The target was CysL, an HTH-type transcriptional regulator from Clostridium puniceum, possibly represented here by a single domain.

Target sequence: MILNYDFYKTFVTLSETNNFSKTAKKLNIVQSTVSTRIQELEKYLQTTLLERTNKTVSLTQAGFNFFPL

Starting antibody Fv: VH: QVQLQESGAEVMKPGASVKISCKATGYTFTDTPLEWVKQRPGHGLEWIGEIDPEDGSTYYNEKFKGKATFTADTSSNTAYMQLSSLTSEDSAVYYCARSNLINTYWGQGTTLTVSS VL: DIELTQSPATLSVTPGDSVSLSCRASQSVRKYLHWYQQKSHESPRLLIKYASSLLSGIPSRFSGSGSGTDFTLSINSVETEDFGMYFCQQSDEQPDTFGGGTKLEIK

Co-folded model of the target and the binder:
């Protein structure tokens, strides 16, 4: 129940932009805060939502299923 | 709803140039690059490249450098692809497309016919 | 450029049959392999993203598997609406590339 809406909103925004820098700009926060919020959300859910390798970002199946609608 | 609306079919002579448009609605135009894809019968789908409307940066597939030129107009949420020095090999359906982490959205396609 | 080879080129089946379509990459694309359906005179439609993630609204009879270089799209109990072209696409390395396609047609 005590899910910080900003962390959820950060995940949704990142899923739309596929870009950490654009997400940070859109939310008016720094890029390291985007990364921290995703990590905290993943810790809360006890699963990973993103995979980041070789400068690409993709969703895990859990991340794909977590996306609304 | 995300929609990509392309300009209408074109019939052109060899040597001419053509400009195909792709108007985006239902999402923030600057969120993701706008991509272009060519489809010919017997040759399948070929990725031409992309433009990021936020800063105008482009990436072109080497096969299409000198053939295709991308621009984007953020005031009208419209991306453009110009094809120059047309030949019969340019006859194809051209799609614009946009991907986020969840889905890829496609325009309806623009048919280009180049004939003498 | 990464080459994607799809096989077979054509599958002729009766509705109710189950089928598997193959896509093989010339080098590893990890899981950045996506499957599209394209019906005659229509735009491609994304079915599967990241090798195995089924998009919302796509029937559960579709599934994807594989990683690295060998990928499979499976259709359990083909329905008449499933006939058309199927393409794989890799997005691991630019330029993105597509397979040559598999035509699924009625027997």
């Amino acid at each position: 129940m005590i899910l910080n809406y900003d962390f959820y909103k950060t995940f949704v925004t990142l899923s739309e932009t596929n870009n950490f820098s654009k997400t940070a700009k859109k939310l008016n926060i720094v890029q390291s805060t985007v990364s921290t919020r995703i990590q905290e959300l993943e810790k809360y859910l006890q699963t990973t939502l993103l995979e980041r390798t070789n400068k690409t970002v993709s969703l895990t199946q859990a991340g794909f299923n977590f996306f609304p609608l | 709803q995300v929609q990509l609306q392309e300009s209408g079919a074109e019939v052109m002579k060899p040597g001419a140039s053509v400009k195909i448009s792709c108007k985006a609605t239902g999402y923030t135009f600057t969120d993701t690059p706008l991509e272009w894809v060519k489809q010919r019968p017997g040759h399948g789908l070929e990725w031409i490249g992309e433009i990021d409307p936020e800063d105008g940066s482009t990436y072109y597939n080497e096969k299409f450098k000198g053939k295709a030129t991308f621009t984007a107009d953020t005031s009208s949420n419209t991306a453009y692809m110009q094809l120059s020095s047309l030949t019969s090999e340019d006859s194809a359906v051209y799609y614009c497309a946009r991907s986020n982490l969840i889905n890829t959205y496609w325009g309806q396609g623009t048919t280009l016919t180049v004939s003498s | 450029d990464i080459e994607l080879t799809q096989s077979p080129a054509t599958l002729s089946v009766t509705p109710g049959d189950s089928v598997s379509l193959s896509c093989r990459a010339s080098q590893s694309v990890r899981k950045y392999l996506h499957w599209y359906q394209q019906k005659s005179h229509e735009s491609p439609r994304l079915l599967i993203k990241y090798a195995s993630s089924l998009l919302s609204g796509i029937p559960s009879r579709f599934s994807g598997s594989g990683s690295g270089t060998d990928f499979t799209l499976s259709i359990n109990s083909v329905e008449t609406e499933d006939f058309g072209m199927y393409f794989c696409q890799q997005s691991d390395e630019q330029p993105d590339t597509f397979g040559g396609g598999t035509k699924l047609e009625i027997k």

All structures and effects on binding were computed rather than measured.

## Candidate 1: L:Y32E/L:Y50H

The first candidate replaced two light-chain tyrosines. (H: and L: mark the antibody's heavy and light chains, unprefixed residues belong to the target, and numbering is sequential along each chain.) L:Tyr32 in CDR-L1 hydrogen-bonded to Thr53 and Thr56 and lay against Ser58, while L:Tyr50 in CDR-L2 rested on Ser58 and Leu59.

Where these mutations were made, predicted affinity climbed, and the candidate became the parent, the design on which further mutations were built. L:Glu32 only grazed Thr56, and L:His50 kept the contact with Ser58. The thinner contacts did not explain the gain. Smaller polar side chains may have suited this hydroxyl-rich surface, but neither mutation could be credited alone.

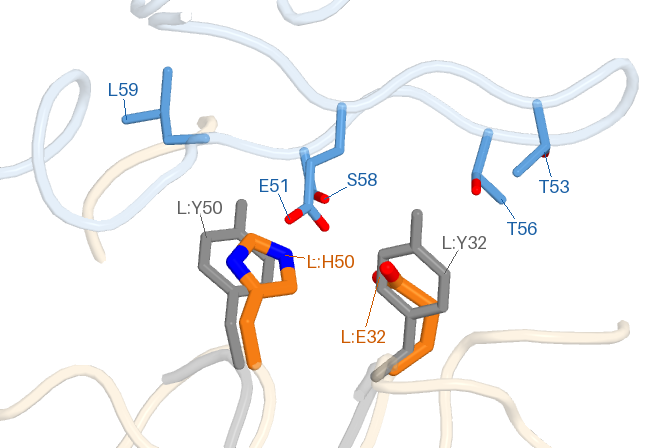
L:Y32E/L:Y50H near target Thr53, Thr56, Ser58 and Leu59, with old side chains in gray, new ones in orange and target residues in blue. These views use one predicted model apiece and draw its polar contacts as dashes; only those that persist from model to model count as bonds in the text.

## Candidate 2: H:D52Y/L:R30T

H:Asp52 in CDR-H2 formed a salt bridge with Lys22, and L:Arg30 in CDR-L1 hydrogen-bonded to Thr53.

The double variant was predicted to lose affinity, so the parent was retained. Neither new residue held a steady contact, and H:Glu54 no longer packed against Lys22. Removing a carboxylate from beside this lysine was a plausible cause, although the light-chain mutation may have contributed.

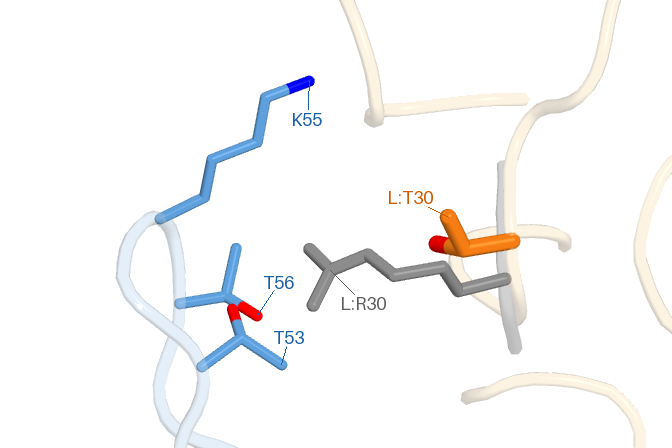
L:R30T beside target Thr53, Lys55 and Thr56.

## Candidate 3: H:D31Y/H:E54F

H:Asp31 in CDR-H1 lay against Thr17, paired with the charge of Lys26 and hydrogen-bonded through its backbone to Lys22. H:Glu54 in CDR-H2 formed salt bridges with Lys22 and Lys25.

With aromatic rings at both positions, modelled binding was severely compromised, and the pair was discarded. H:Tyr31 still touched Thr17 and Lys26, and H:Phe54 lay on Lys25 and Lys26, but their salt bridges were gone, as were the backbone hydrogen bonds from H:30 and H:31 to Lys22. Packing against these helical lysines was apparently a poor substitute for balancing their charge.

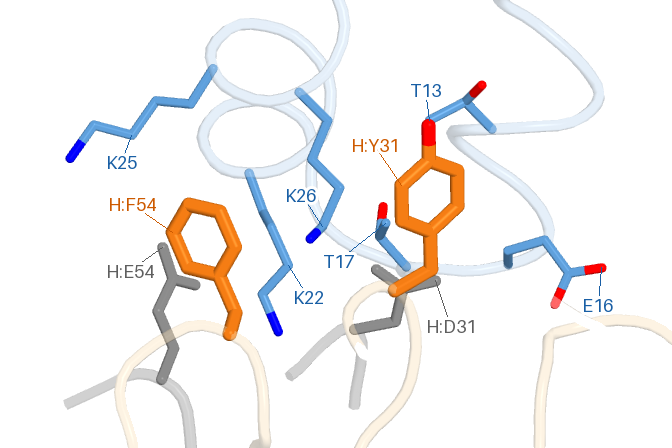
H:D31Y/H:E54F with target Thr17, Lys22, Lys25 and Lys26.

## Candidate 4: H:L101I/L:L54R

H:Leu101 in CDR-H3 nestled among Leu14, Ser15, Asn18, Val57 and Leu59, with a backbone hydrogen bond to Ser15. L:Leu54 in CDR-L2 had no lasting contact.

Predicted affinity fell sharply, and the parent stood. H:Ile101 kept the backbone bond and most of its neighbors but lost Leu14, while L:Arg54 merely brushed Phe64. Isoleucine branches close to the backbone and may have fitted the pocket less deeply, though the added arginine could also have been responsible.

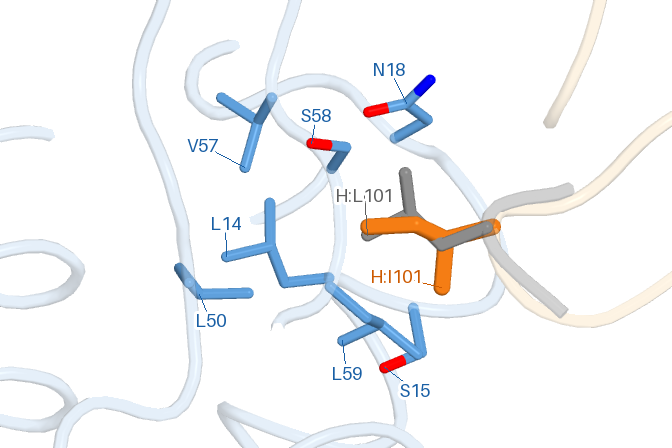
H:L101I among target Leu14, Ser15, Asn18, Val57 and Leu59.

## Candidate 5: H:L101M/L:S53N

The same pocket leucine was changed to methionine, together with L:Ser53 in CDR-L2, which in the parent only skimmed Gln61.

This variant was expected to gain affinity and became the new parent. H:Met101 preserved all of the leucine's contacts, including Leu14, and L:Asn53 settled against Phe64. A flexible, unbranched hydrophobic chain may have adapted better to the pocket, or the asparagine may have supplied the benefit.

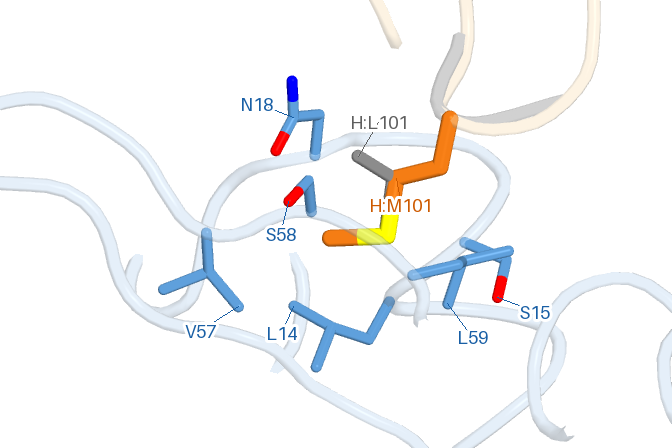
H:L101M among target Leu14, Ser15, Asn18, Val57 and Leu59.

## Candidate 6: H:R98L/H:M101Q

Both mutations lay in CDR-H3, where H:Arg98 formed a salt bridge with Glu16 and H:Met101 filled the pocket between Leu14 and Leu59.

Computed binding was badly impaired, and neither mutation was kept. H:Leu98 made no stable contact, and H:Asn100 lost its hydrogen bond to Glu16. H:Gln101 hydrogen-bonded to Asn18 and the backbone of Val57 and Leu59, but no longer reached Leu14. These new bonds probably could not repay the combined cost of abandoning Glu16 and placing an amide in a largely hydrophobic pocket.

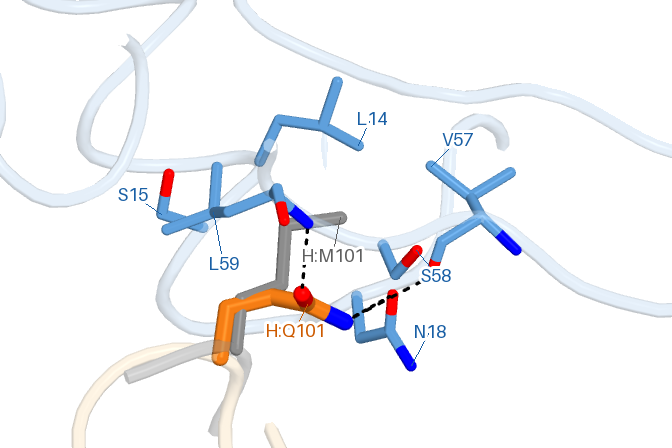
H:M101Q with target Leu14, Ser15, Asn18, Val57, Ser58 and Leu59.

## Candidate 7: L:S52P

L:Ser52 in CDR-L2 made only glancing contact with Gln61.

With proline in its place, predicted affinity was essentially preserved, and the parent was left unchanged. L:Pro52 had no steady target contact, suggesting that the serine had contributed little.

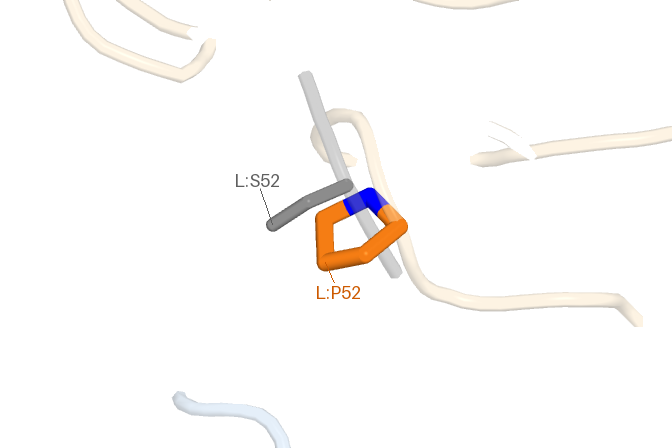
L:S52P, with no target residue close enough to be drawn.

## Candidate 8: L:R30D

This mutation reversed the charge of L:Arg30, which in the current parent rested against Thr53.

The variant was predicted to gain affinity and took over as parent. L:Asp30 scarcely touched Thr53, but nearby L:Glu32 now packed against Thr56 and hydrogen-bonded to it. The benefit, attributable here to a single mutation, was perhaps indirect: removing the arginine may have freed L:Glu32, and a negative charge may have suited the loop carrying Lys55.

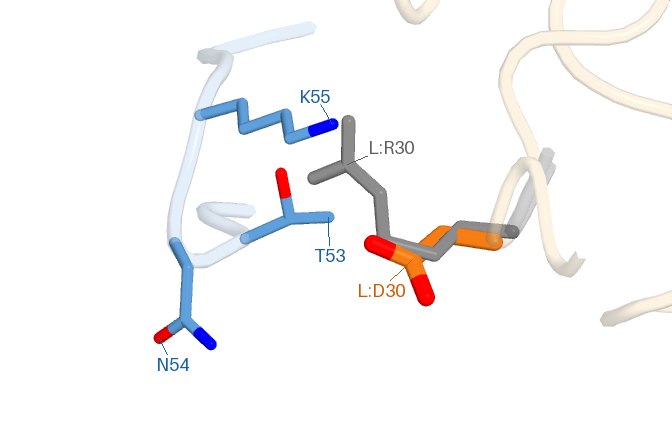
L:R30D beside target Thr53, Asn54 and Lys55.

## Candidate 9: L:L55I

L:Leu55 in CDR-L2, which lay against Phe64, was exchanged for its isomer.

Modelled binding was virtually untouched, and the mutation was not adopted. L:Ile55 also met Phe64, and H:Ile102 picked up a contact with Ser15. Either aliphatic shape seemed adequate against the aromatic ring.

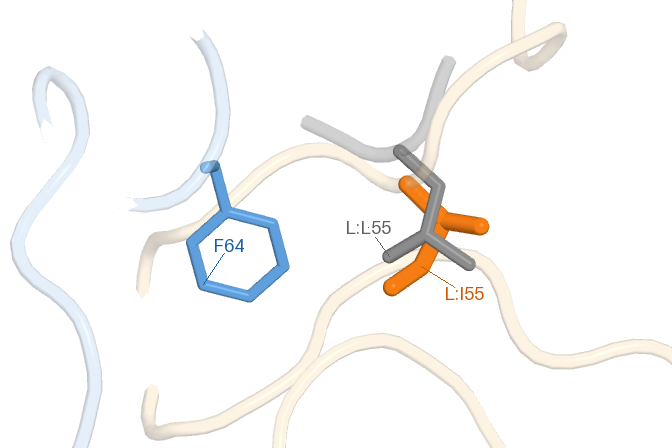
L:L55I next to target Phe64.

## Candidate 10: H:L34I/L:L55I

The same exchange beside Phe64 was combined with one at H:Leu34, a CDR-H1 residue with no steady target contact.

Predicted affinity again held about level, and the parent remained. H:Ile34 stayed off the target and L:Ile55 stayed on Phe64. H:Arg98 lost its salt bridge and hydrogen bond to Glu16 without evident cost, which cautioned against treating that pairing as indispensable.

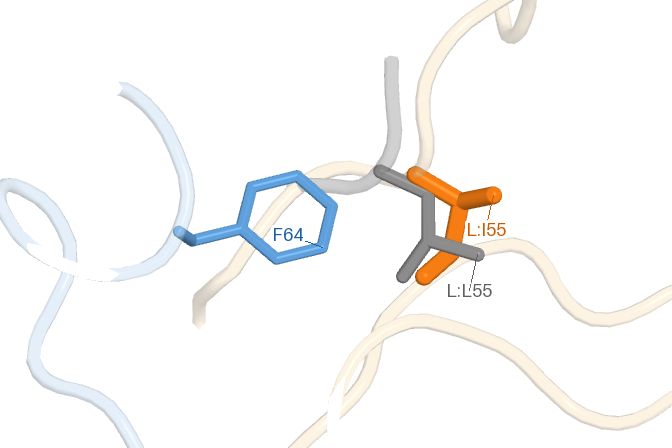
L:L55I alongside target Phe64.

## Candidate 11: H:L34I/L:Q94N

H:L34I was next paired with a shortening of L:Gln94 in CDR-L3. Neither original residue engaged the target consistently.

The variant was expected to keep roughly the parent's affinity and was not carried forward. L:Asn94 gained a hydrogen bond to Lys55, but such a bond to a flexible loop lysine may have been worth little more than the bonds to water it replaced.

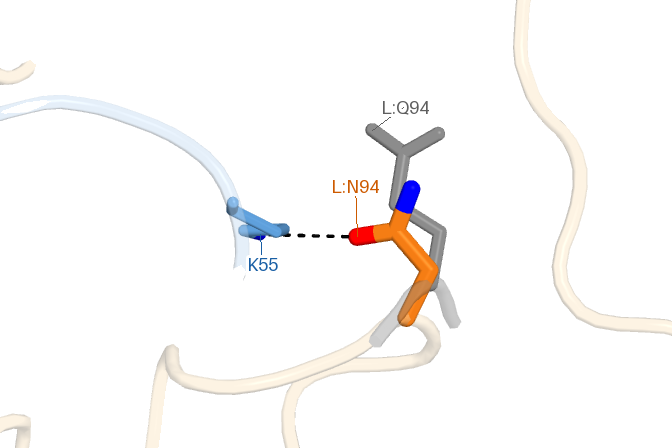
L:Q94N near target Lys55.

## Candidate 12: L:D30R/L:E32Y

These mutations restored the starting residues at two CDR-L1 positions. In the parent, L:Asp30 lightly touched Thr53, and L:Glu32 packed against and hydrogen-bonded to Thr56.

Computed binding was strongly compromised, so the acidic residues stayed. L:Arg30 hydrogen-bonded to Thr53 and L:Tyr32 to Thr56, but L:His50 lost a hydrogen bond to Ser58 and L:Asp92 lost a salt bridge to Lys55. The result was consistent with a preference for negative charge near the Lys55 loop.

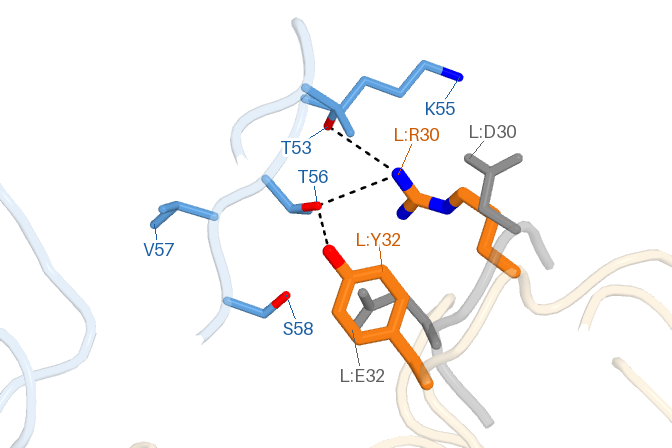
L:D30R/L:E32Y with target Thr53, Lys55, Thr56 and Ser58.

## Candidate 13: L:S52R

L:Ser52, at the fringe of the interface by Gln61, was replaced with a long, basic side chain.

Predicted affinity changed little, and the serine was retained. L:Arg52 likewise only grazed Gln61. The backbone of L:Leu54 gained a hydrogen bond to Gln61, while L:His50 lost its bond to Ser58. Having accepted both proline and arginine, the position appeared permissive.

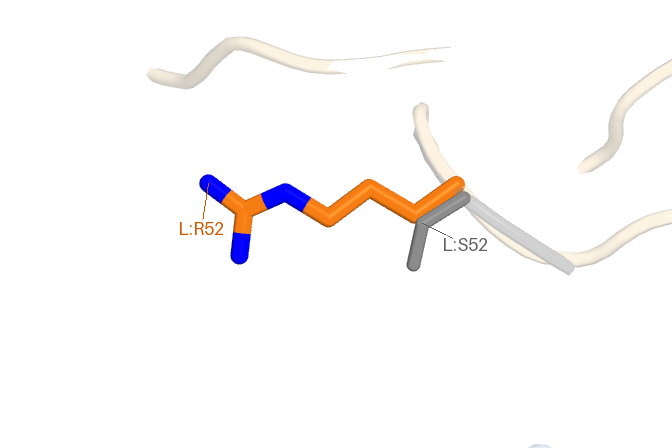
L:S52R, with no target residue near enough to be shown.

## Candidate 14: H:D31T/H:N100M

H:Asp31 contacted Thr17, Lys22 and Lys26, while H:Asn100 in CDR-H3 lay against Glu16 and hydrogen-bonded to it.

The variant was predicted to lose much affinity and was set aside. H:Thr31 and H:Met100 kept the packing but lost the polar bonds, and H:Arg98 also let go of Glu16. As in candidate 3, loss of the aspartate accompanied a large decline, suggesting that its pairing with Lys26 mattered, although it was never mutated alone.

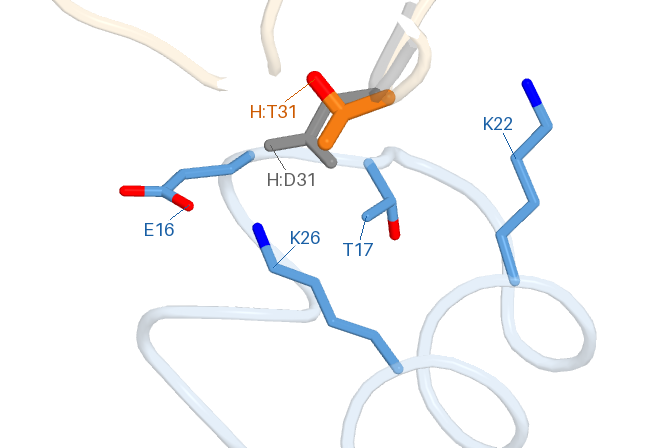
H:D31T with target Glu16, Thr17, Lys22 and Lys26.

## Candidate 15: H:M101F/L:E32W

Aromatic residues replaced H:Met101, in the pocket by Leu14, and L:Glu32, the hydrogen-bonding partner of Thr56.

Modelled binding suffered greatly, and the parent was kept. H:Phe101 retained the pocket contacts and added Ser58. L:Trp32 spread over Thr53, Thr56 and Ser58 without the hydrogen bond, and L:His50 lost its bond to Ser58. Crowding by either ring, or loss of the negative charge, may have outweighed the broader contact.

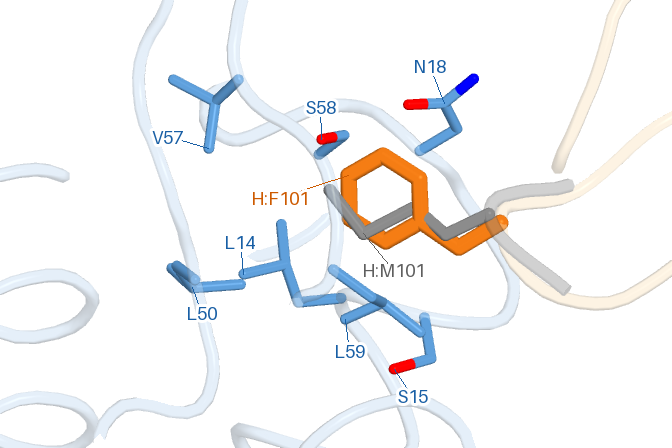
H:M101F among target Leu14, Ser15, Asn18, Val57, Ser58 and Leu59.

## The final design and the target's preferences

Candidate 8 was the best overall. It carried H:L101M and L:R30D/L:Y32E/L:Y50H/L:S53N and was predicted to bind far better than the starting antibody, with a confidently modelled interface.

Final sequence: VH: QVQLQESGAEVMKPGASVKISCKATGYTFTDTPLEWVKQRPGHGLEWIGEIDPEDGSTYYNEKFKGKATFTADTSSNTAYMQLSSLTSEDSAVYYCARSNMINTYWGQGTTLTVSS VL: DIELTQSPATLSVTPGDSVSLSCRASQSVDKELHWYQQKSHESPRLLIKHASNLLSGIPSRFSGSGSGTDFTLSINSVETEDFGMYFCQQSDEQPDTFGGGTKLEIK

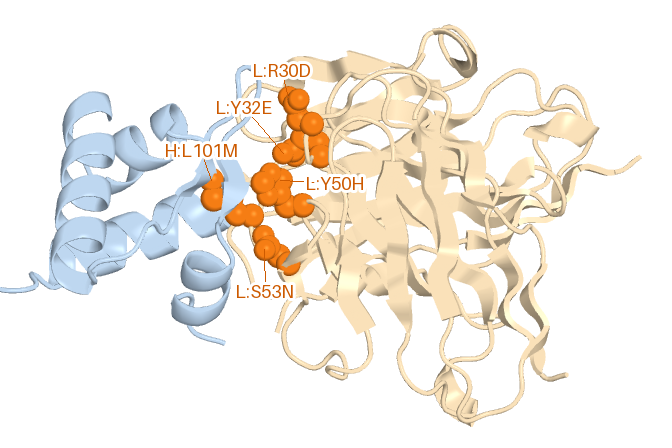
The final complex, with the target in pale blue, the antibody in pale orange and side chains that differ from the start as orange spheres.

On the heavy chain, the predictions favored acidic residues at H:31, H:52 and H:54 facing Lys22, Lys25 and Lys26, with H:Arg98 and H:Asn100 offering polar partners to Glu16. They favored a flexible hydrophobic side chain at H:101 that reached Leu14, beside H:Ile102 on Leu59, Phe64 and Phe67.

On the light chain, they favored acidic residues at L:30 and L:32 by the Thr53–Thr56 loop, where L:Asp92 and L:Glu93 paired with Lys55, and L:Lys31 paired with nearby Glu51. The best design also placed L:His50 on Ser58, and L:Asn53 and an aliphatic L:55 on Phe64. Changes at H:34, L:52 and L:94 made little difference.

The predictions argued against removing the acids that faced the lysines, placing arginine at L:30 or a large aromatic at L:32, and putting a β-branched, polar or aromatic residue at H:101. Most of these warnings rested on paired mutations, so the blame could not be assigned to single residues.